# Antibody Fv changes against a recombinase family protein

Target, a recombinase family protein from Erythrobacteraceae: MTKAFEYVRCSSNSQSTAASIATQNDAIARAAASCGVHLQRVFADIGPTGSSQSELEHLVKAAESGGVSAIVVANKTRLSRSIAELRRLEERFSAAGIEIIDAEG

Starting Fv (heavy chain H: and light chain L:, each numbered sequentially; unprefixed residues are the target's): VH: QVQLVESGPALVKPTQTLTLTCSFSGFLLAGLLIGISWIRQPPGKALEWLALIGYIEEDKYSSSLKTRLTISKDTSKSQVVLTMTNMDPVDTATYYCARGLYIYSLGIDAFDLWGRGTLVTVSS VL: QPVLTQPPSASGTPGQRVTISCSGSSSIIGSYGISWYQQVPGTAPKLLIYGNNLRFSGVPDRFSGSKSATSASLAISGLQSEDEADYYCAAWGGSLGDVAVFGGGTKLTVL

Computed backbone of the complex, before any changes:
């Protein structure tokens, strides 16, 4: 059985936060079901644009320690808006045998 | 559209077991940031949280009612079921199912979606 | 079981500002976010405020929330007749495995 982490990111702590969290969670849940993966743990970063993504850092370390083979996100921009940083994360996860599942494709 | 619907209404006798079904649509009970709770409200009285079930986390129960409650799910039917044993007239209330939104590390906790409620009457 | 205490009733006239309090121990109120619910009689509760002071989608900005170490408050400015309802605070994490603890409720009357 394929095990995965869930990651959500909301760039503001505002009245839209609850709706954004619910929407991302549902997209991830549907993608996990479609791909046959079992979500083990969620990591969530909530804060203003440009805030530290400390939970993403925790996720990367936990995933590299083993026990999961996938990370599920609503879309890859939740991990990074930088193409270079996202590619670097993708290479890092690939080296550890970890797939990034993008619910939006 | 996203909604929750409770079964019932129900009339039970003292000592009987209550079984309530929450049927939900427009979302899956999956992912780690939501759960389904049962919450009740006796006529003219306050809301009381009863139980929670999520994707993989252990079921949670009100400490005062824990020995009488069981919550379960059937994800293929999009249903959550509450069972409450040894019913008593004081358990007469409207029972709601509600979706909870939970974020463990920083804790934004809210019941963002509620069913319309179902009346359970316990009479001797 | 942890207790959140609310005044049983509150009142105001249209246009006034009304405050509803919710008090409890610092271990309950001080540790977790407070949410507020409006219940029009005969209907299910609706979420107004979460995370102490964040308005849920669609809630008018005349509703606001605040919190201190042992107390939380819901404020309604520009009171309107449709605000007449019961109001409940809730806190996460109550003792011994409870997920949420609700206050006793406040019946708001608009005179």
């Amino acid at each position: 059985m394929t095990k995965a982490f869930e990651y959500v990111r909301c760039s503001s702590n505002s009245q839209s936060t609850a709706a954004s969290i619910a929407t991302q969670n549902d997209a991830i849940a549907r993608a996990a079901a479609s791909c046959g993966v079992h979500l083990q743990r969620v990591f969530a970063d909530i804060g203003p644009t440009g805030s530290s993504q400390s939970e993403l850092e925790h996720l990367v370390k936990a995933a590299e320690s083993g026990g999961v083979s996938a990370i599920v996100v609503a879309n890859k921009t939740r991990l990074s808006r930088s193409i270079a940083e996202l590619r670097r994360l993708e290479e890092r996860f690939s080296a550890a045998g970890i797939e990034i599942i993008d619910a939006e494709g | 559209q996203v909604q929750l619907v409770e079964s019932g209404p129900a009339l039970v006798k003292p000592t009987q077991t209550l079984t309530l079904t929450c049927s939900f649509s427009g979302f899956l009970l999956a992912g780690l940031l939501i759960g389904i709770s049962w919450i009740r409200q006796p006529p003219g009285k306050a809301l009381e949280w009863l139980a929670l079930i999520g994707y993989i986390e252990e079921d949670k129960y009100s400490s005062s009612l824990k020995t009488r409650l069981t919550i379960s799910k059937d994800t293929s039917k999009s249903q959550v079921v509450l069972t409450m044993t040894n019913m008593d007239p004081v358990d007469t209330a409207t029972y709601y199912c509600a979706r909870g939104l939970y974020i463990y590390s920083l804790g934004i906790d809210a019941f963002d979606l509620w069913g319309r409620g179902t009346l359970v009457t316990v009479s001797s | 079981q942890p207790v959140l205490t609310q005044p049983p009733s509150a009142s105001g006239t249209p246009g006034q500002r009304v405050t509803i309090s919710c008090s409890g121990s610092s271990s309950i109120i001080g540790s977790y976010g407070i949410s507020w619910y409006q219940q029009v009689p005969g209907t299910a509760p609706k979420l107004l405020i979460y995370g102490n002071n964040l308005r849920f989608s669609g809630v008018p900005d005349r509703f606001s929330g605040s919190k201190s170490a042992t107390s939380a408050s819901l404020a309604i400015s520009g009171l309107q007749s449709e605000d007449e309802a019961d109001y409940y605070c809730a806190a996460w994490g109550g003792s011994l495995g409870d997920v949420a603890v609700f206050g006793g409720g406040t019946k708001l009357t608009v005179l």

All structures and binding effects described here come from computational prediction, not measurement.

## H:L28W, H:G31Q and L:L54Y

Combining H:L28W, H:G31Q and L:L54Y is predicted to diminish binding sharply. In the starting design, H:Leu28 of CDR-H1 rests on Arg30, H:Gly31 skims Glu6, Asn25, Ala29 and Leu39, and L:Leu54 of CDR-L2 meets Asn13 and Ser14. The candidate has no reliable binding arrangement. All three side chains grow, so crowding is plausible, but none can be singled out.

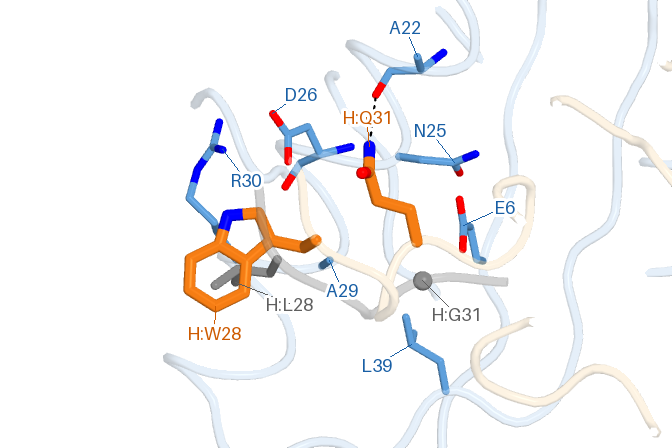
H:G31Q and H:L28W near Asn25, Asp26, Ala29 and Arg30, with old side chains gray, new ones orange and target residues blue. Here and below, any dashes link polar atoms that lie close in one sampled model; only those that persist from model to model count as bonds in the text.

## H:I34V

On its own, H:I34V is predicted to be highly damaging. H:Ile34 in CDR-H1 only grazes Asn25, yet removing one methyl group leaves the complex uncertain. So faint a contact does not explain the loss.

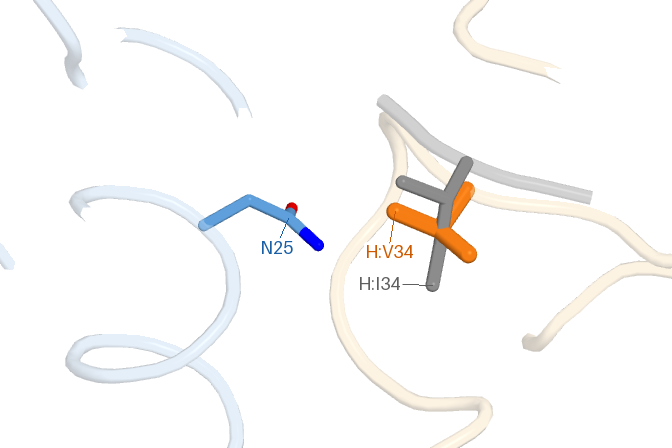
H:I34V beside Asn25.

## H:I56R, H:D59P and L:R55G

The set H:I56R, H:D59P and L:R55G is predicted to be tolerated, and the starting design remains the running best. In CDR-H2, H:Ile56 leans on Gln40, whereas arginine only brushes Leu39 and Gln40. H:59 makes no lasting contact either way, and L:55 stays marginally in touch with Gln15.

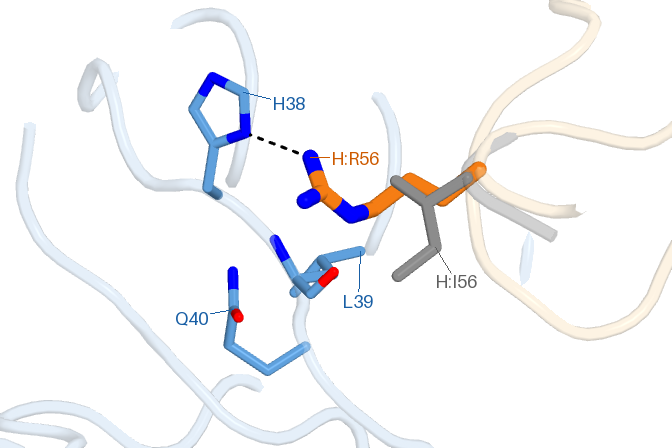
H:I56R near His38, Leu39 and Gln40.

## H:L28D

H:L28D is expected to reduce affinity greatly. The leucine lies against Arg30 and hydrogen-bonds to Asp26 through its backbone; with aspartate, no dependable complex emerges. Although a carboxylate could pair with Arg30, it probably sacrifices nonpolar contact and may be repelled by Asp26.

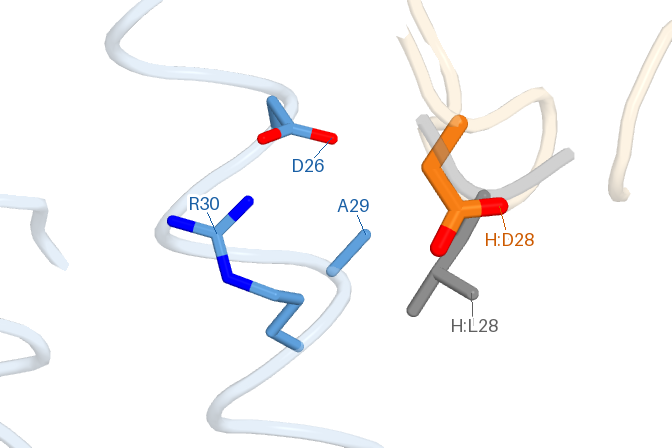
H:L28D near Asp26, Ala29 and Arg30.

## H:F27L, H:L28N and H:G31K

Together, H:F27L, H:L28N and H:G31K are predicted to be severely damaging. These CDR-H1 positions face the target helix, with H:Phe27 just reaching Asp26 and Arg30. The candidate cannot be placed reliably. Losing the leucine's nonpolar surface or fitting lysine into a glycine's space could each contribute.

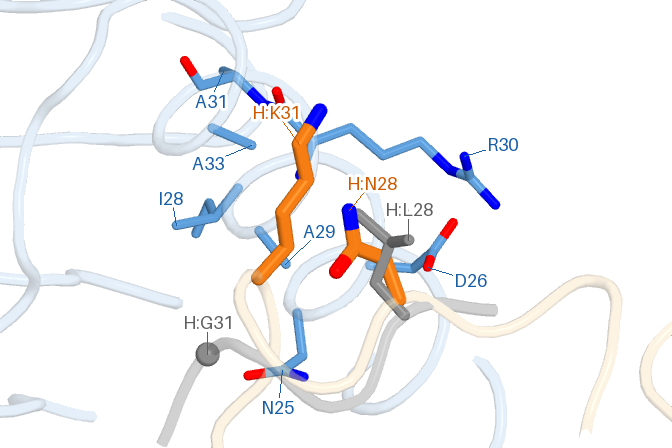
H:G31K and H:L28N laid onto the earlier design's pose, near Asn25, Asp26, Ala29 and Arg30.

## H:A30Q, H:I34V and H:D112E

The combination of H:A30Q, H:I34V and H:D112E is predicted to boost binding substantially and becomes the running best. H:Gln30 keeps the alanine's contact with Ala29 but not its backbone hydrogen bond to Asn25. H:Val34 and, in CDR-H3, H:Glu112 still only graze Asn25 and Ala22, respectively.

Elsewhere, H:Arg99 gains a salt bridge to Asp26 and H:Leu28 reaches Ala29, while H:Leu33 leaves Ile21 and H:Tyr55 leaves Leu39. The new charge pair may account for the gain, though no single change can be credited. H:I34V, unfavorable alone, evidently depends on its context.

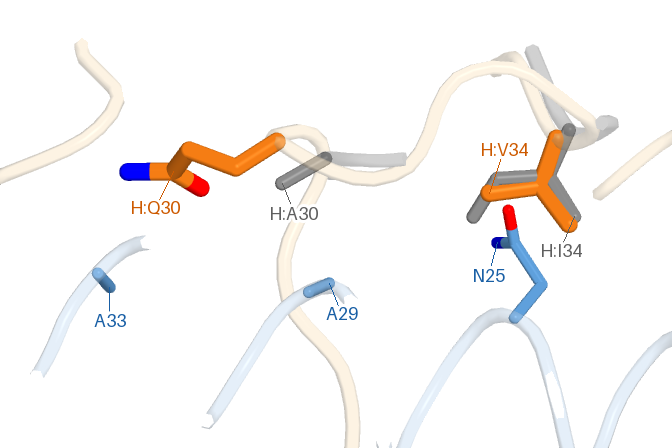
H:A30Q and H:I34V near Asn25, Ala29 and Ala33.

## L:F56Y

L:F56Y is predicted to be advantageous and is carried forward. The CDR-L2 phenylalanine sits against Ala18, while the tyrosine has no persistent target contact in this model. Its hydroxyl may suit a partly exposed site, but the contacts do not explain the improvement.

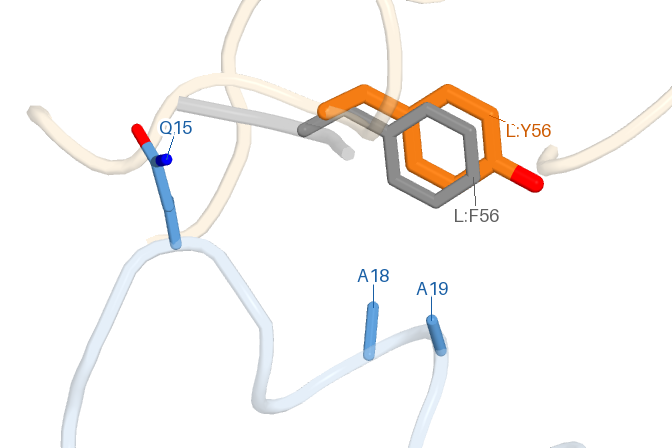
L:F56Y near Gln15, Ala18 and Ala19.

## H:I56R, L:R55P and L:Y56F

Making H:I56R, L:R55P and L:Y56F together is expected to reduce affinity markedly. H:56 loses Gln40, and the restored L:Phe56 scarcely reaches Ala18. L:Arg55 hydrogen-bonds to Gln15 in the running best, which proline's side chain cannot do. Since H:I56R appeared in a tolerated candidate, the light-chain changes are likelier causes, though the background differs.

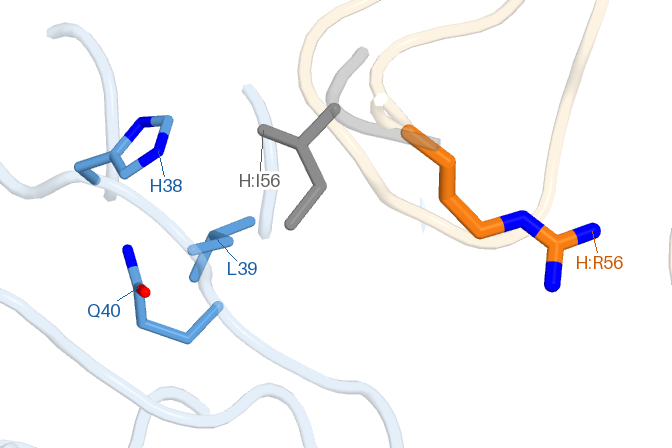
H:I56R near His38, Leu39 and Gln40.

## H:Y102F

H:Y102F is predicted to be tolerated and is not kept. Neither ring at this CDR-H3 position engages the target consistently, so the hydroxyl seems dispensable. Nearby, H:Leu101 trades Ile21 for Ala22, while in CDR-H1 H:Gln30 loses Ala29.

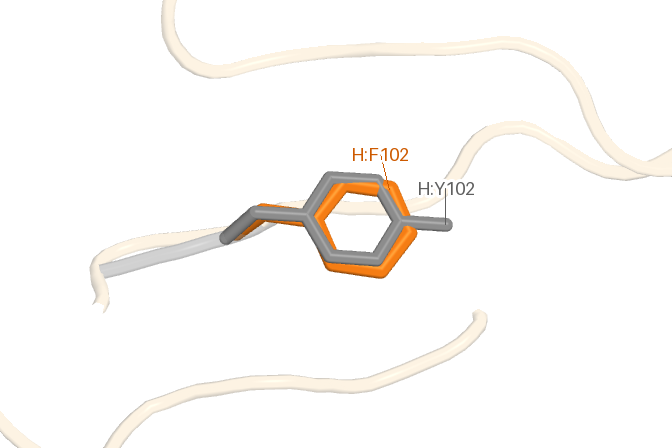
H:Y102F, with no target residue close enough to show.

## H:E112W

A large drop in affinity is expected from H:E112W. Tryptophan presses against Ala22, which glutamate hardly reaches, but H:Ile103 loses Ile21 and L:Tyr50 loses its hydrogen bond to the Thr17 backbone. The bulky ring appears to gain its contact by disturbing others.

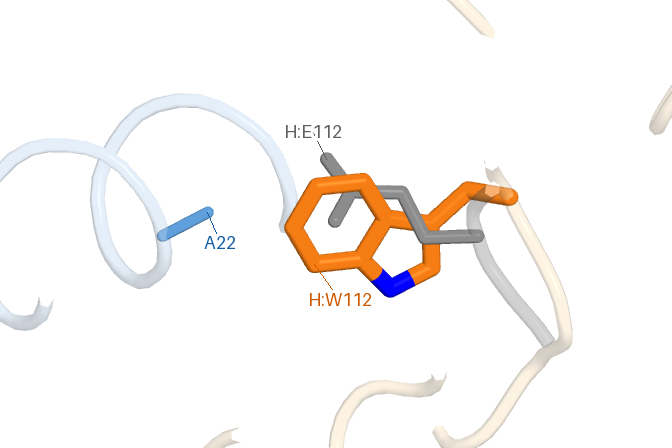
H:E112W beside Ala22.

## H:L101Y

H:L101Y is predicted to diminish binding steeply. This CDR-H3 leucine nestles against Ala18 and Ile21 on the target helix, and the tyrosine version has no trustworthy placement. The nonpolar patch probably suits a compact aliphatic group better than a long, polar-tipped ring.

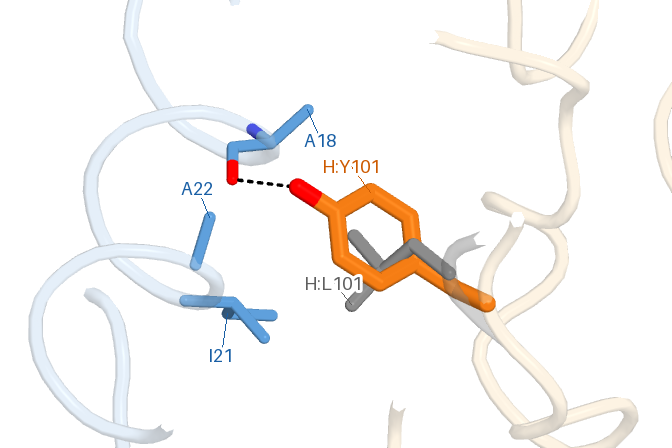
H:L101Y near Ala18, Ile21 and Ala22.

## H:I108P

H:I108P is expected to enhance affinity and joins the running best. The isoleucine lightly touches Asn13 and Thr17, whereas proline has no stable target contact. Around it, H:Leu33 regains Ile21, H:Leu101 and H:Ile103 move from Ile21 to Ala22 and Ala18 respectively, and H:Gln30 loses Ala29. Proline restricts the backbone, so it may help indirectly by shaping CDR-H3.

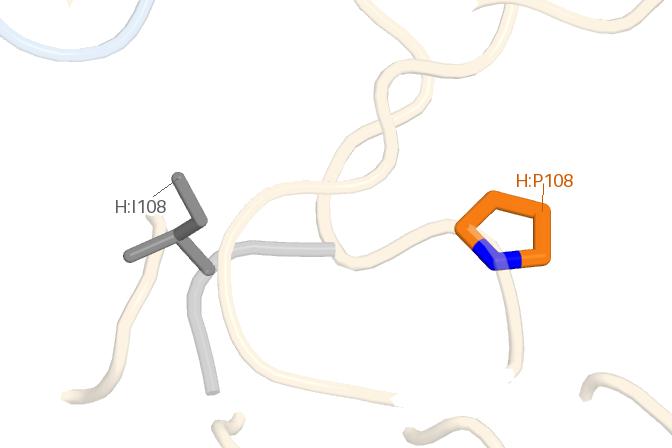
H:I108P, with the old binder laid onto the new pose and no target residue close enough to show.

## H:F27L, H:L28R and H:Y55D

The changes H:F27L, H:L28R and H:Y55D are predicted to be very damaging as a group. In the running best, H:Phe27 grazes Asp26, H:Leu28 covers Ala29 and Arg30, and H:Tyr55 of CDR-H2 both lies against and hydrogen-bonds to His38. No credible complex remains. Arginine may repel Arg30, and aspartate lacks tyrosine's ring and reach, but their effects cannot be separated.

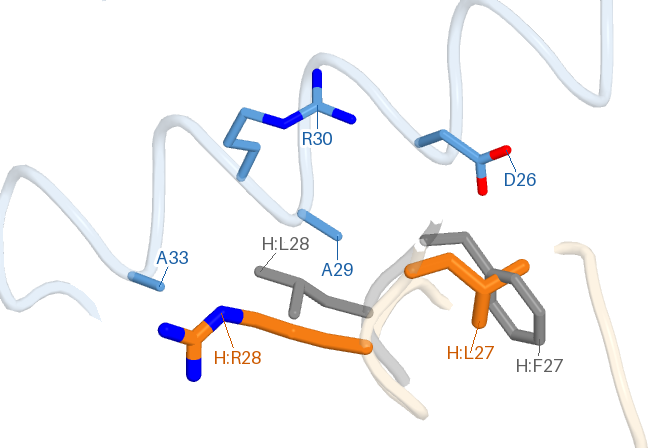
H:L28R and H:F27L near Asp26, Ala29, Arg30 and Ala33.

## H:I56E

With H:I56E, predicted binding is essentially unchanged, so isoleucine stays. Glutamate exchanges the contact with Gln40 for a hydrogen bond to His38 in the same target loop. The two interactions seem to be of similar value.

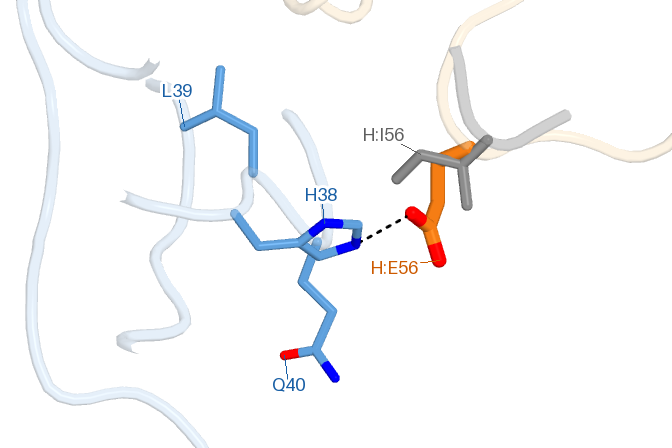
H:I56E near His38, Leu39 and Gln40.

## H:R99E

Reversing a CDR-H3 charge with H:R99E is predicted to diminish binding strongly. The salt bridge to Asp26 disappears, glutamate finds no steady partner, and the Fv docks differently. This supports a need for positive charge opposite Asp26.

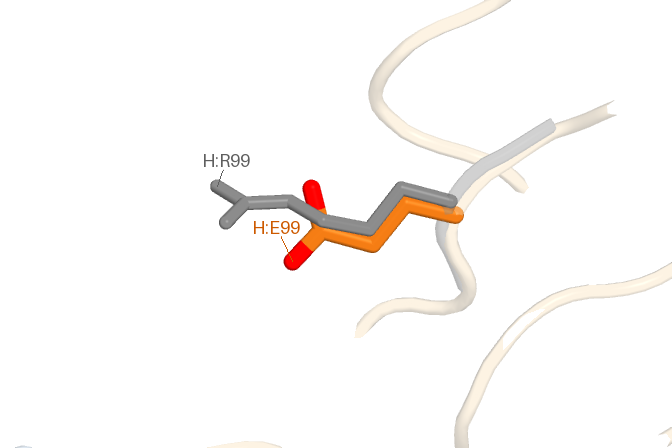
H:R99E, with the old binder laid onto the new pose and no target residue close enough to show.

## H:V34N, H:Y55L and H:E112Y

Affinity is expected to fall considerably with H:V34N, H:Y55L and H:E112Y. H:Val34 lies at the margin of Asn25 and Asp26, and H:Glu112 at that of Ala22. Leucine cannot supply H:Tyr55's hydrogen bond to His38, and tyrosine at H:112 may intrude as tryptophan seemed to. The modelled complex is too uncertain to assign a cause.

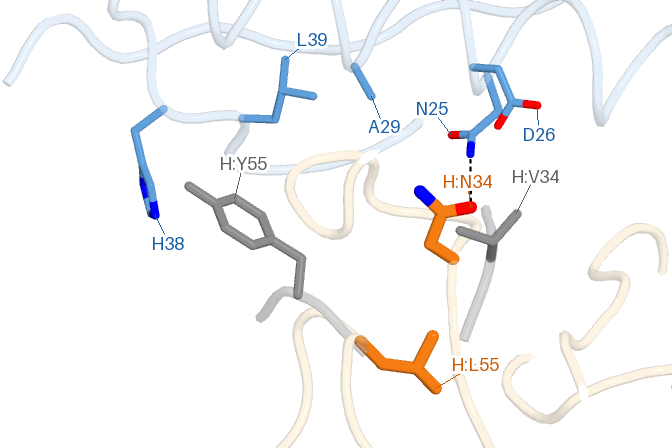
H:V34N and H:Y55L near Asn25, Asp26, His38 and Leu39.

## H:G26N

H:G26N is predicted to be tolerated but is not carried forward. Glycine and asparagine alike only skirt Arg30, suggesting spare room at this end of CDR-H1 but little to gain from filling it.

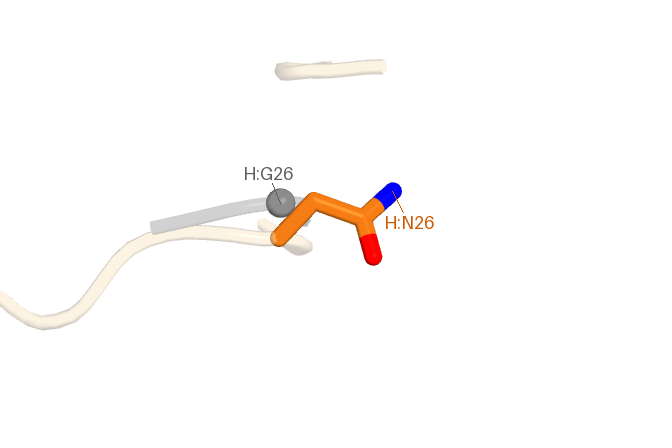
H:G26N, with no target residue close enough to show.

## H:R99I, H:Y104F and L:Y56L

Jointly, H:R99I, H:Y104F and L:Y56L are predicted to be heavily damaging. The Fv shifts position, and the Asp26 salt bridge is gone. H:Tyr104 in CDR-H3 rests on Ile46, whereas phenylalanine merely brushes Ser14. L:Tyr56, which meets Ala18 in the running best, gives way to a leucine without lasting contact. Losing H:Arg99 is a plausible cause, given H:R99E, but is not isolated here.

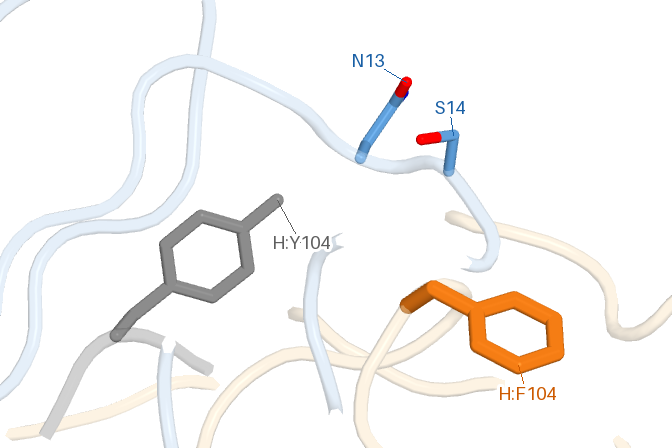
H:Y104F near Asn13 and Ser14, with the old binder laid onto the new pose.

## Final design

The overall best carries H:A30Q, H:I34V, H:I108P, H:D112E and L:F56Y. Its interface is modelled with confidence, and it is predicted to bind far better than the starting design.

Final sequence: VH: QVQLVESGPALVKPTQTLTLTCSFSGFLLQGLLVGISWIRQPPGKALEWLALIGYIEEDKYSSSLKTRLTISKDTSKSQVVLTMTNMDPVDTATYYCARGLYIYSLGPDAFELWGRGTLVTVSS VL: QPVLTQPPSASGTPGQRVTISCSGSSSIIGSYGISWYQQVPGTAPKLLIYGNNLRYSGVPDRFSGSKSATSASLAISGLQSEDEADYYCAAWGGSLGDVAVFGGGTKLTVL

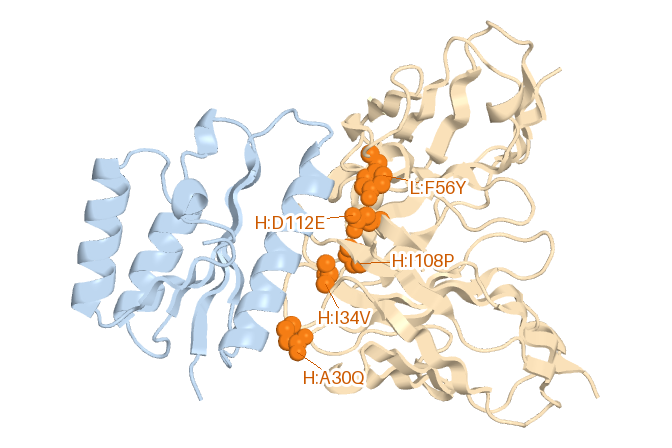
The final complex, with the target pale blue, the binder pale orange and side chains that differ from the start as orange spheres.

## What the predictions favor

Along the target helix, the predictions favor arginine at H:99 opposite Asp26, leucine at H:28 over Ala29 and Arg30, and leucine at H:101 against Ala18 and Ala22.

H:Leu32 and H:Leu33, never varied, combine backbone hydrogen bonds to Glu6 and Asn25 with nonpolar contacts around Val8, Ile21, Leu39 and Val42. Also unchanged throughout, H:Ile103 meets Ala18 and Ile46, and framework L:Tyr50 hydrogen-bonds to the backbone of Gln15, Thr17 and Ala18.

At the edges, the preferred side chains offer rings or hydrogen bonds: H:Tyr55 at His38, H:Tyr104 at Ile46, L:Arg55 at Gln15 and L:Tyr56 at Ala18. Proline is favored at H:108, probably for loop shape. H:26, H:56 and H:102 allow some variation.

The predictions argue against losing the positive charge at H:99, placing acid at H:28, or putting large aromatics at H:101 or H:112. Every candidate that replaces H:Leu28 or H:Tyr55 fares much worse, although most carry other changes too, and H:Val34 is supported only alongside H:Gln30 and H:Glu112.